Engineer: What surface does this minibinder cover on its target, an endoflagellar protein from Chloroflexota?

The target sequence, possibly one domain of the protein, is MIKLTRLNGSELWVNADLIEFLEATPDTVISLVDGKKIVVADPPERVVAAIIAYWRQINAVPRRFTYAERGHGEPNASGQSQPAPQEG

The starting binder, 89 residues long, is SKEEEKKRFEKLVKKVKELYEKHRKIVEEKMFKFYMIILKLAKSVEDVRAIAINFIKRLKRLREKYGESFYSEEDAKEDDEFIEYLLQQ

This is the structural model for those sequences.
């Protein structure tokens, strides 16, 4: 999930896997694979940066050591099939 | 050096574009454009790696829905080898 901001300032969490494409007109419009459109206040570049950061986080648990490392320092370990969200 | 890092980044961007083109026939135009826009905004090798891995994951997810004729096991094995290559960069 990525956190974005609606035009009214409220928060919105979007599953990046459901995003089909983006438009800037002049607000950012996110088109989902089911045909729904979401208007957000974030500029397109920020939405893309959030998507990349999310993908880096879910791909950052490459060795499956989450059960050994959890209580250590950075607790951002997860047991999901996707890697846990963690910066690099 | 910074010149070597830039060359490595540009090489990987080119390889990911080739990955997209390899699958152009099975990837809808909207998905292709979406991943191209994201790749254009990548700033590091780590970004490019994450983008490519997610593209391949999306193809595998679509194969679960549409079957082997959409994205064959042979294609998936080739793409997994490319992921291994990316992880070494």

Analyst: It covers a target strand from E20 to E23, the residues just before it, and a helical face where hydrophobic V48, I51, I52 and W55 lead to R56 and N59. The binder's second helix supplies F34, Y35, I38 and L41, while its third adds packing and polar contacts, including those of D47 and R58. All structures and binding effects here are computed predictions, not laboratory measurements.

Engineer: The first step makes the binder replacements K30E, M31F, K43E and R58K. What happens?

Analyst: The variant is predicted to bind more weakly, so the starting design remains the current lead. Like the arginine, K58 hydrogen-bonds to the backbone of target D17 and I19. F31 takes over packing against target E20 from position 30, and E43 gains a salt bridge to target R56. However, the binder shifts, and its third helix loses some packing on target I52 and R56. No single replacement can be blamed.

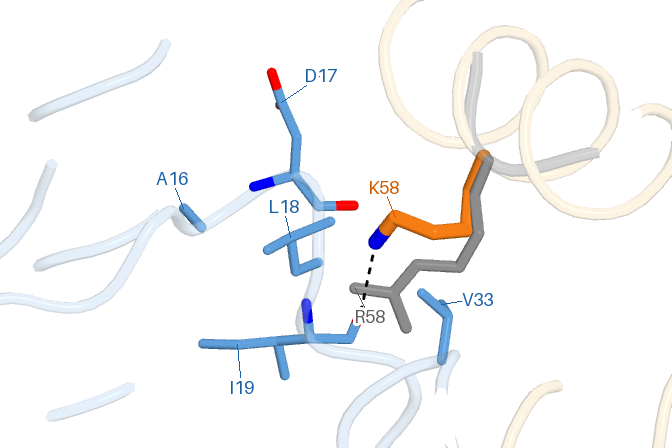
R58K near target D17, L18, I19 and V33, with the old binder overlaid on the new pose, the old side chain gray, the new one orange and target residues blue. Throughout, dashed lines are the polar contacts of just the one model drawn; some don't hold up in repeat predictions, and the text doesn't count them.

Engineer: What about Q88S?

Analyst: Predicted binding is essentially unchanged, and the replacement is dropped. Neither side chain at this fourth-helix position keeps contact with the target.

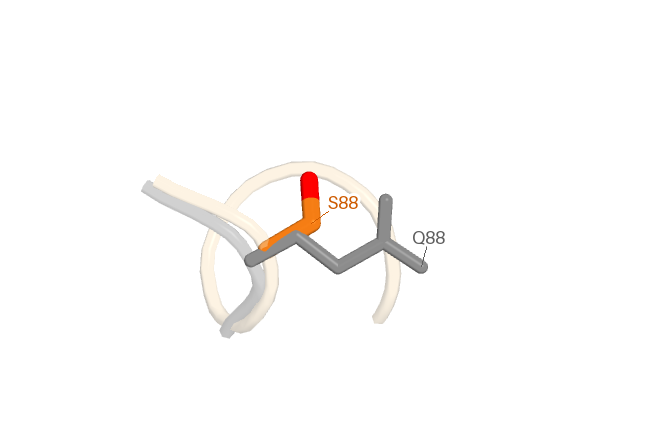
Q88S, with the old binder overlaid on the new pose and no target residue near enough to draw.

Engineer: And D47V, I51K, N54S and R58H together?

Analyst: That design is predicted to bind far more weakly and is discarded. It has no reliable placement, so only the old third-helix contacts are known: D47 pairs with target R56, binder I51 rests on target I52 and W55, N54 also meets that tryptophan, and R58 bonds to the target backbone. A lysine facing hydrophobic surface is plausibly costly, but any of these replacements could contribute.

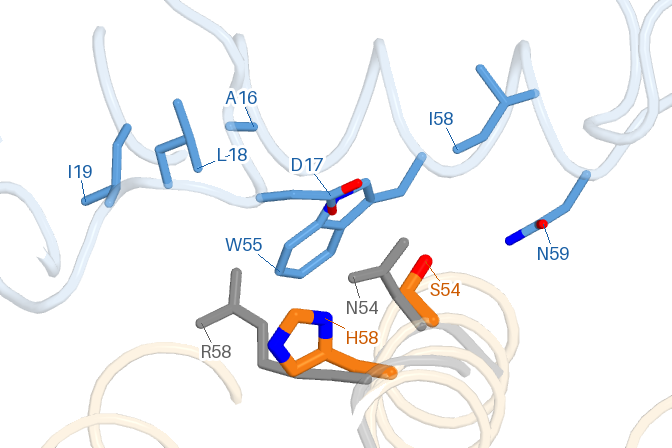
R58H and N54S, overlaid on the earlier pose, near target D17, I19, W55 and N59.

Engineer: What does I38R do alone?

Analyst: It is predicted to make the binder bind much more weakly, so isoleucine stays. I38 sits against target V48, I52 and W55. The variant's position is uncertain, but this greasy patch probably cannot accommodate a long, charged side chain.

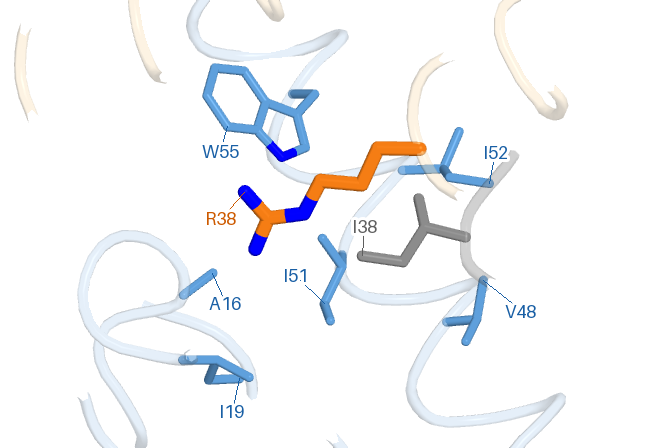
I38R with target V48, I51, I52 and W55.

Engineer: How about K15L, E28K, I38V and L87K?

Analyst: This combination is predicted to bind more tightly and becomes the current lead. The smaller V38 keeps target V48 and I52 but no longer reaches W55. In a binder loop, E28K removes a negative charge near target E20, which may relieve repulsion. Binder positions 15 and 87 make no lasting contact before or after, and the credit cannot be divided.

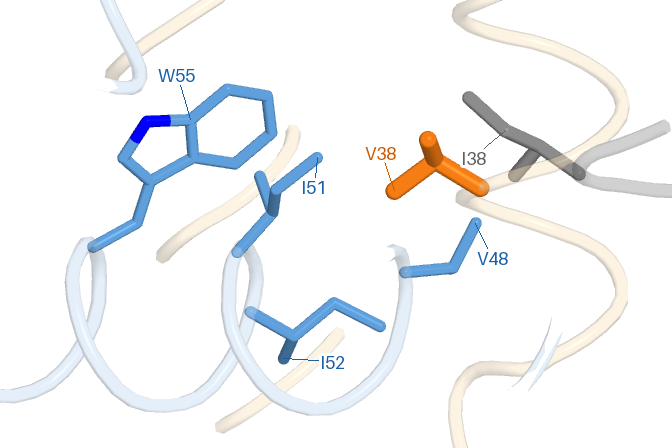
I38V with target V48, I51, I52 and W55.

Engineer: What comes of I37F?

Analyst: With phenylalanine, the design is predicted to bind more tightly, and it is carried forward. I37, in the second helix, has no stable partner, whereas the ring lies against target P44, E45 and V48. Covering the start of that target helix seems to outweigh binder F34 losing touch with target I19.

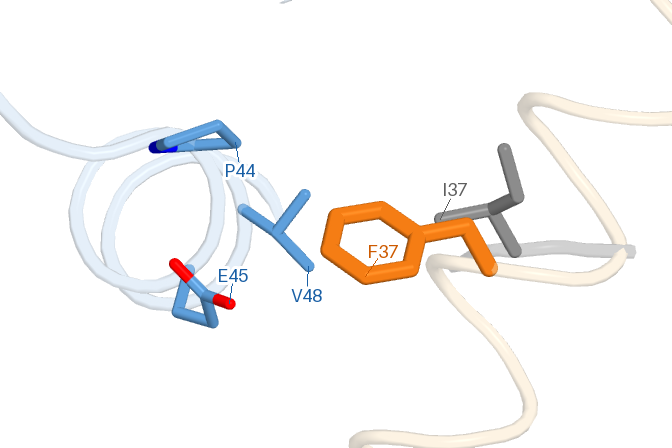
I37F with target P44, E45 and V48.

Engineer: And F37H, V38Y and R58G?

Analyst: Together they give a design predicted to bind far more weakly, so the current lead stands. No trustworthy pose emerges. Histidine is more polar than the ring covering target P44 and V48, tyrosine may crowd target V48 and I52, and glycine has no side chain to reach the target backbone. These are possible causes, untested separately.

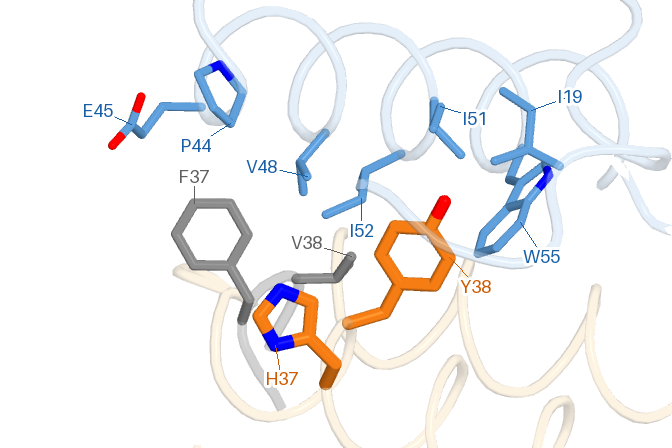
V38Y and F37H with target P44, E45, V48, I52 and W55.

Engineer: Where does M31S lead?

Analyst: To a design predicted to bind more tightly, which becomes the current lead. M31, in the second helix, makes no consistent contact, and serine only grazes target E20 and F21. A small polar residue may fit more easily beside the strand, though the contacts explain little.

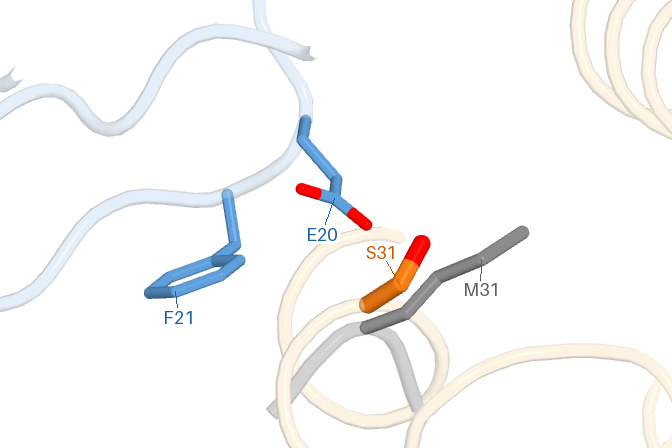
M31S with target E20 and F21.

Engineer: This step combines R8K, S31N and Y35W. How does it fare?

Analyst: It is predicted to bind more tightly, and all three are kept. N31 packs against target E20 and hydrogen-bonds to its backbone, W35 offers target W55 a broader ring than tyrosine does, and position 8 stays out of contact. The binder shifts, bringing F34 against target E20 while giving up links from its K28, K30 and R61 to target E20, E23 and D17, respectively. The new hydrogen bond, the larger ring or both could be responsible.

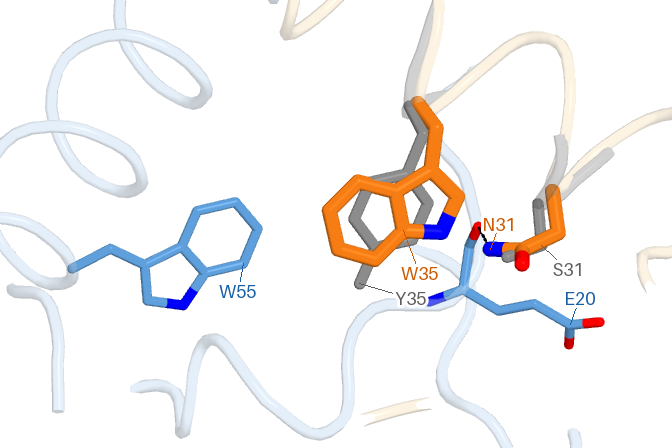
S31N and Y35W with target E20 and W55, the old binder overlaid on the new pose.

Engineer: What about F34Y, S44D and D80E?

Analyst: Binding is predicted to stay about level, so none is adopted. In a shifted pose, Y34 keeps the phenylalanine's contacts along target I19 to L22 but loses target I51. Binder loop position 44 goes from brushing target R56 to forming a salt bridge with it, and position 80 stays unengaged. Gain and loss may cancel, or both may be small.

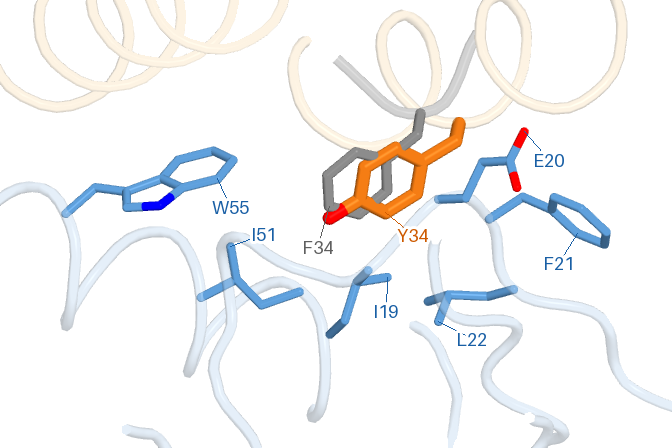
F34Y with target I19, E20, F21, L22 and I51.

Engineer: And D80R?

Analyst: The variant is predicted to bind about as tightly, and the current lead is retained. Neither residue at this fourth-helix site holds on to the target, which probably explains why reversing the charge matters little.

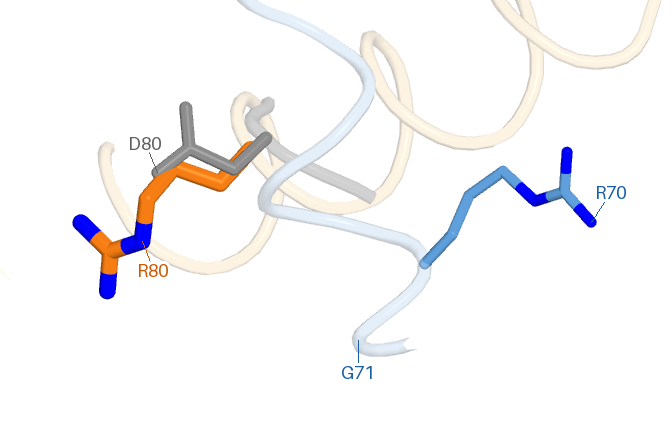
D80R with target R70 and G71.

Engineer: What does R58I do?

Analyst: This binder is predicted to bind much more weakly and is set aside. Isoleucine cannot make the arginine's hydrogen bonds to the backbone of target D17 and I19. The pose also moves: binder F34 loses target I19 and I51, and N31 bonds to the side chain of target E20 instead of its backbone. A branched hydrophobic residue at this polar site appears to unsettle neighboring contacts.

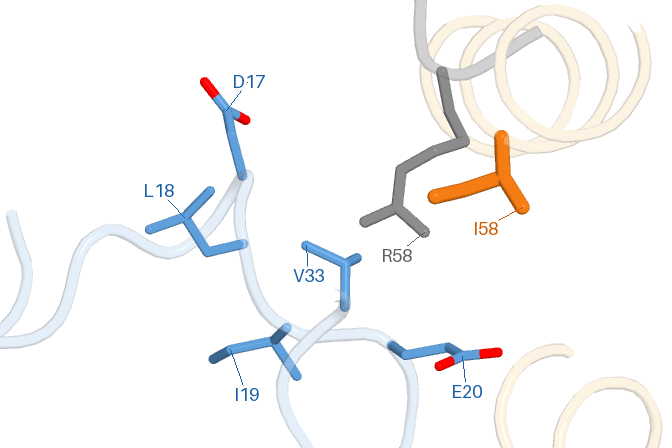
R58I with target D17, L18, I19, E20 and V33.

Engineer: How does Q88S do on the current lead?

Analyst: Again, predicted binding hardly changes, and glutamine stays. The pose shifts, but position 88 remains off the interface.

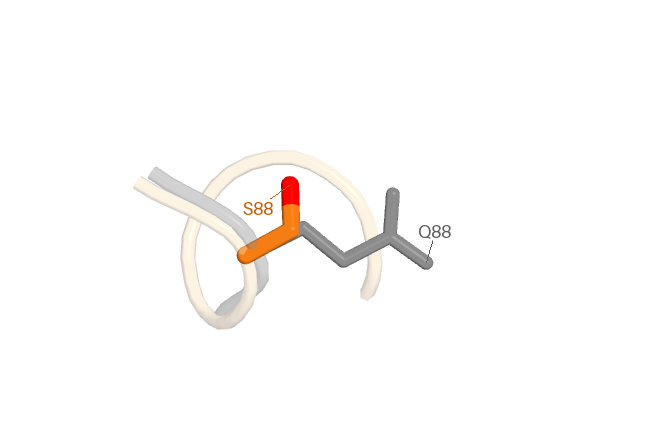
Q88S, with no target residue near enough to draw.

Engineer: And F37R, I51F and E81D?

Analyst: The result is predicted to bind far more weakly and is not kept. Its placement is unresolved. Arginine removes the ring covering target P44, E45 and V48, and phenylalanine at binder position 51 may be too bulky against target I52 and W55. E81 has no regular contact to lose, but no replacement is isolated here.

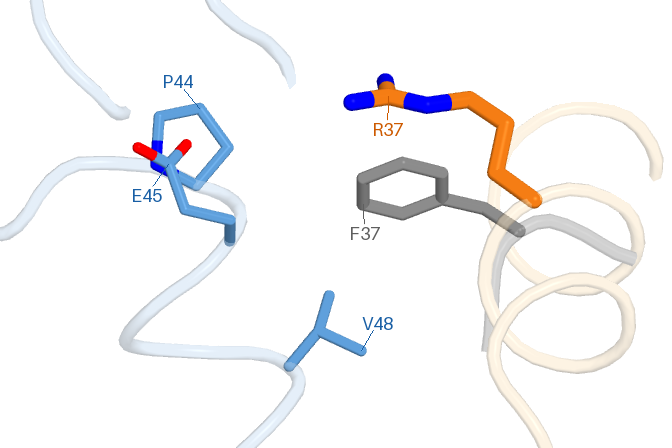
F37R with target P44, E45 and V48.

Engineer: What about A76I?

Analyst: No real difference in binding is predicted, so alanine remains. Although the pose moves, neither residue at this fourth-helix position engages the target.

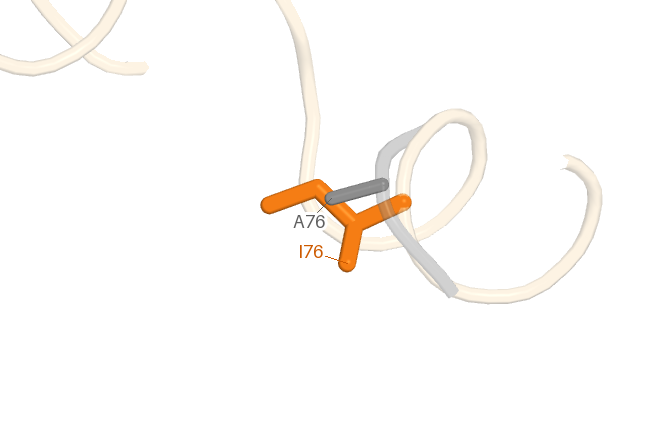
A76I, with no target residue near enough to draw.

Engineer: What follows from N31L, L41F and E78A?

Analyst: The design is predicted to bind much more weakly, leaving the current lead in place. L31 still touches target E20 but cannot hydrogen-bond to its backbone, and binder F34 loses that residue too. F41 meets target E45 and V48 as leucine does, position 78 stays out of contact, and binder R61 gains a bond to the backbone of target D17. The lost bond or the added bulk may matter, but the contacts do not clearly explain so large a drop.

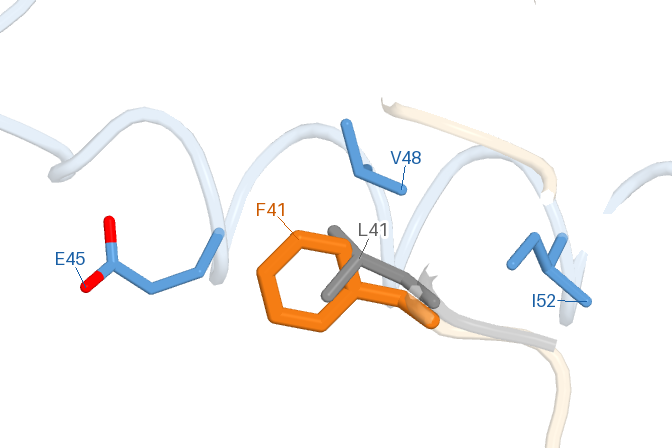
L41F with target E45, V48 and I52.

Engineer: And I53H?

Analyst: Predicted binding is much the same, and it is not carried forward. I53, in the third helix, rests against target N59, while histidine only skims it in a shifted pose. That contact seems to contribute little.

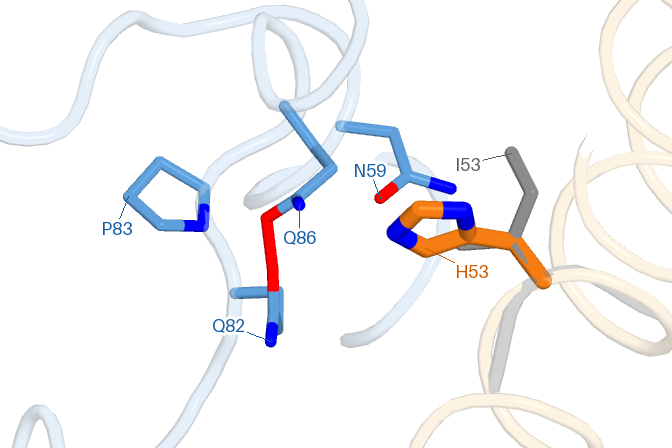
I53H with target N59, Q82, P83 and Q86, the old binder overlaid on the new pose.

Engineer: How do I53T, R58Q and K77V fare?

Analyst: They leave predicted binding about where it is, so the current lead holds. T53 loses target N59, Q58 loses the backbone bonds to target D17 and I19, and position 77 has no partner either way. As the binder shifts, its R61 bonds to the backbone of target D17, perhaps compensating. Losing the R58 bonds is therefore not always costly, and polar glutamine may suit this site better than isoleucine.

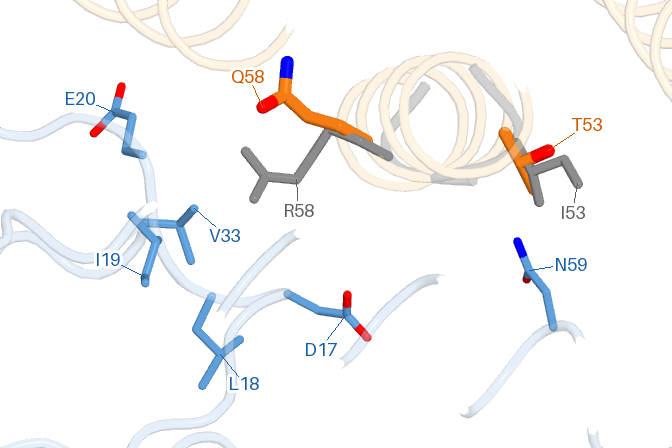
R58Q and I53T with target D17, I19 and N59.

Engineer: Which design is best overall?

Analyst: The one from the ninth step, predicted to bind far more tightly than the start, with a confidently modelled interface. It carries R8K, K15L, E28K, M31N, Y35W, I37F, I38V and L87K.

Its sequence is SKEEEKKKFEKLVKLVKELYEKHRKIVKEKNFKFWMFVLKLAKSVEDVRAIAINFIKRLKRLREKYGESFYSEEDAKEDDEFIEYLKQQ

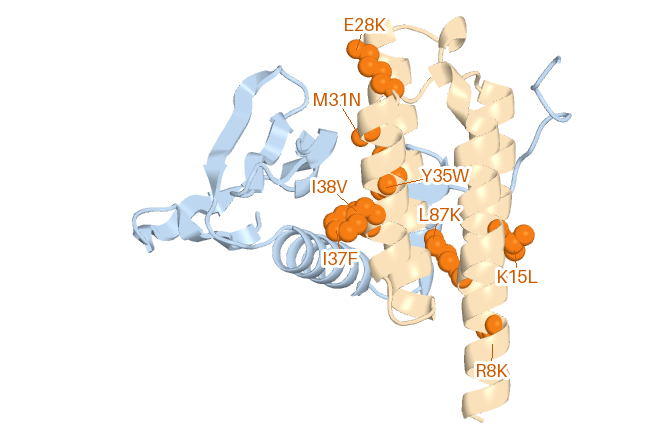
The whole final complex, with the target pale blue, the binder pale orange and side chains that differ from the start as orange spheres.

Engineer: So what does this target want from a binder?

Analyst: The predictions favor hydrophobic cover for the target helix: binder F37 over target P44, E45 and V48, with L41 beside it, a compact aliphatic residue at 38 against target V48 and I52, and an aromatic at 35 joining binder I51 on target W55. Along the target strand, they favor a ring at binder position 34 and a small polar residue at 31, where asparagine reaches the backbone of target E20. Around this core, binder K30 pairs with target E23, D47 pairs with target R56, and R58 bonds to the backbone of target D17 and I19.

They argue most directly against arginine at binder position 38 and isoleucine at 58. Less certainly, because the replacements come in groups, they disfavor polar or charged residues at 37, bulky rings at 38, 41 or 51, lysine at 51, leucine at 31, and an acid at 28 near target E20. The fourth-helix replacements tried alone offer no predicted gain.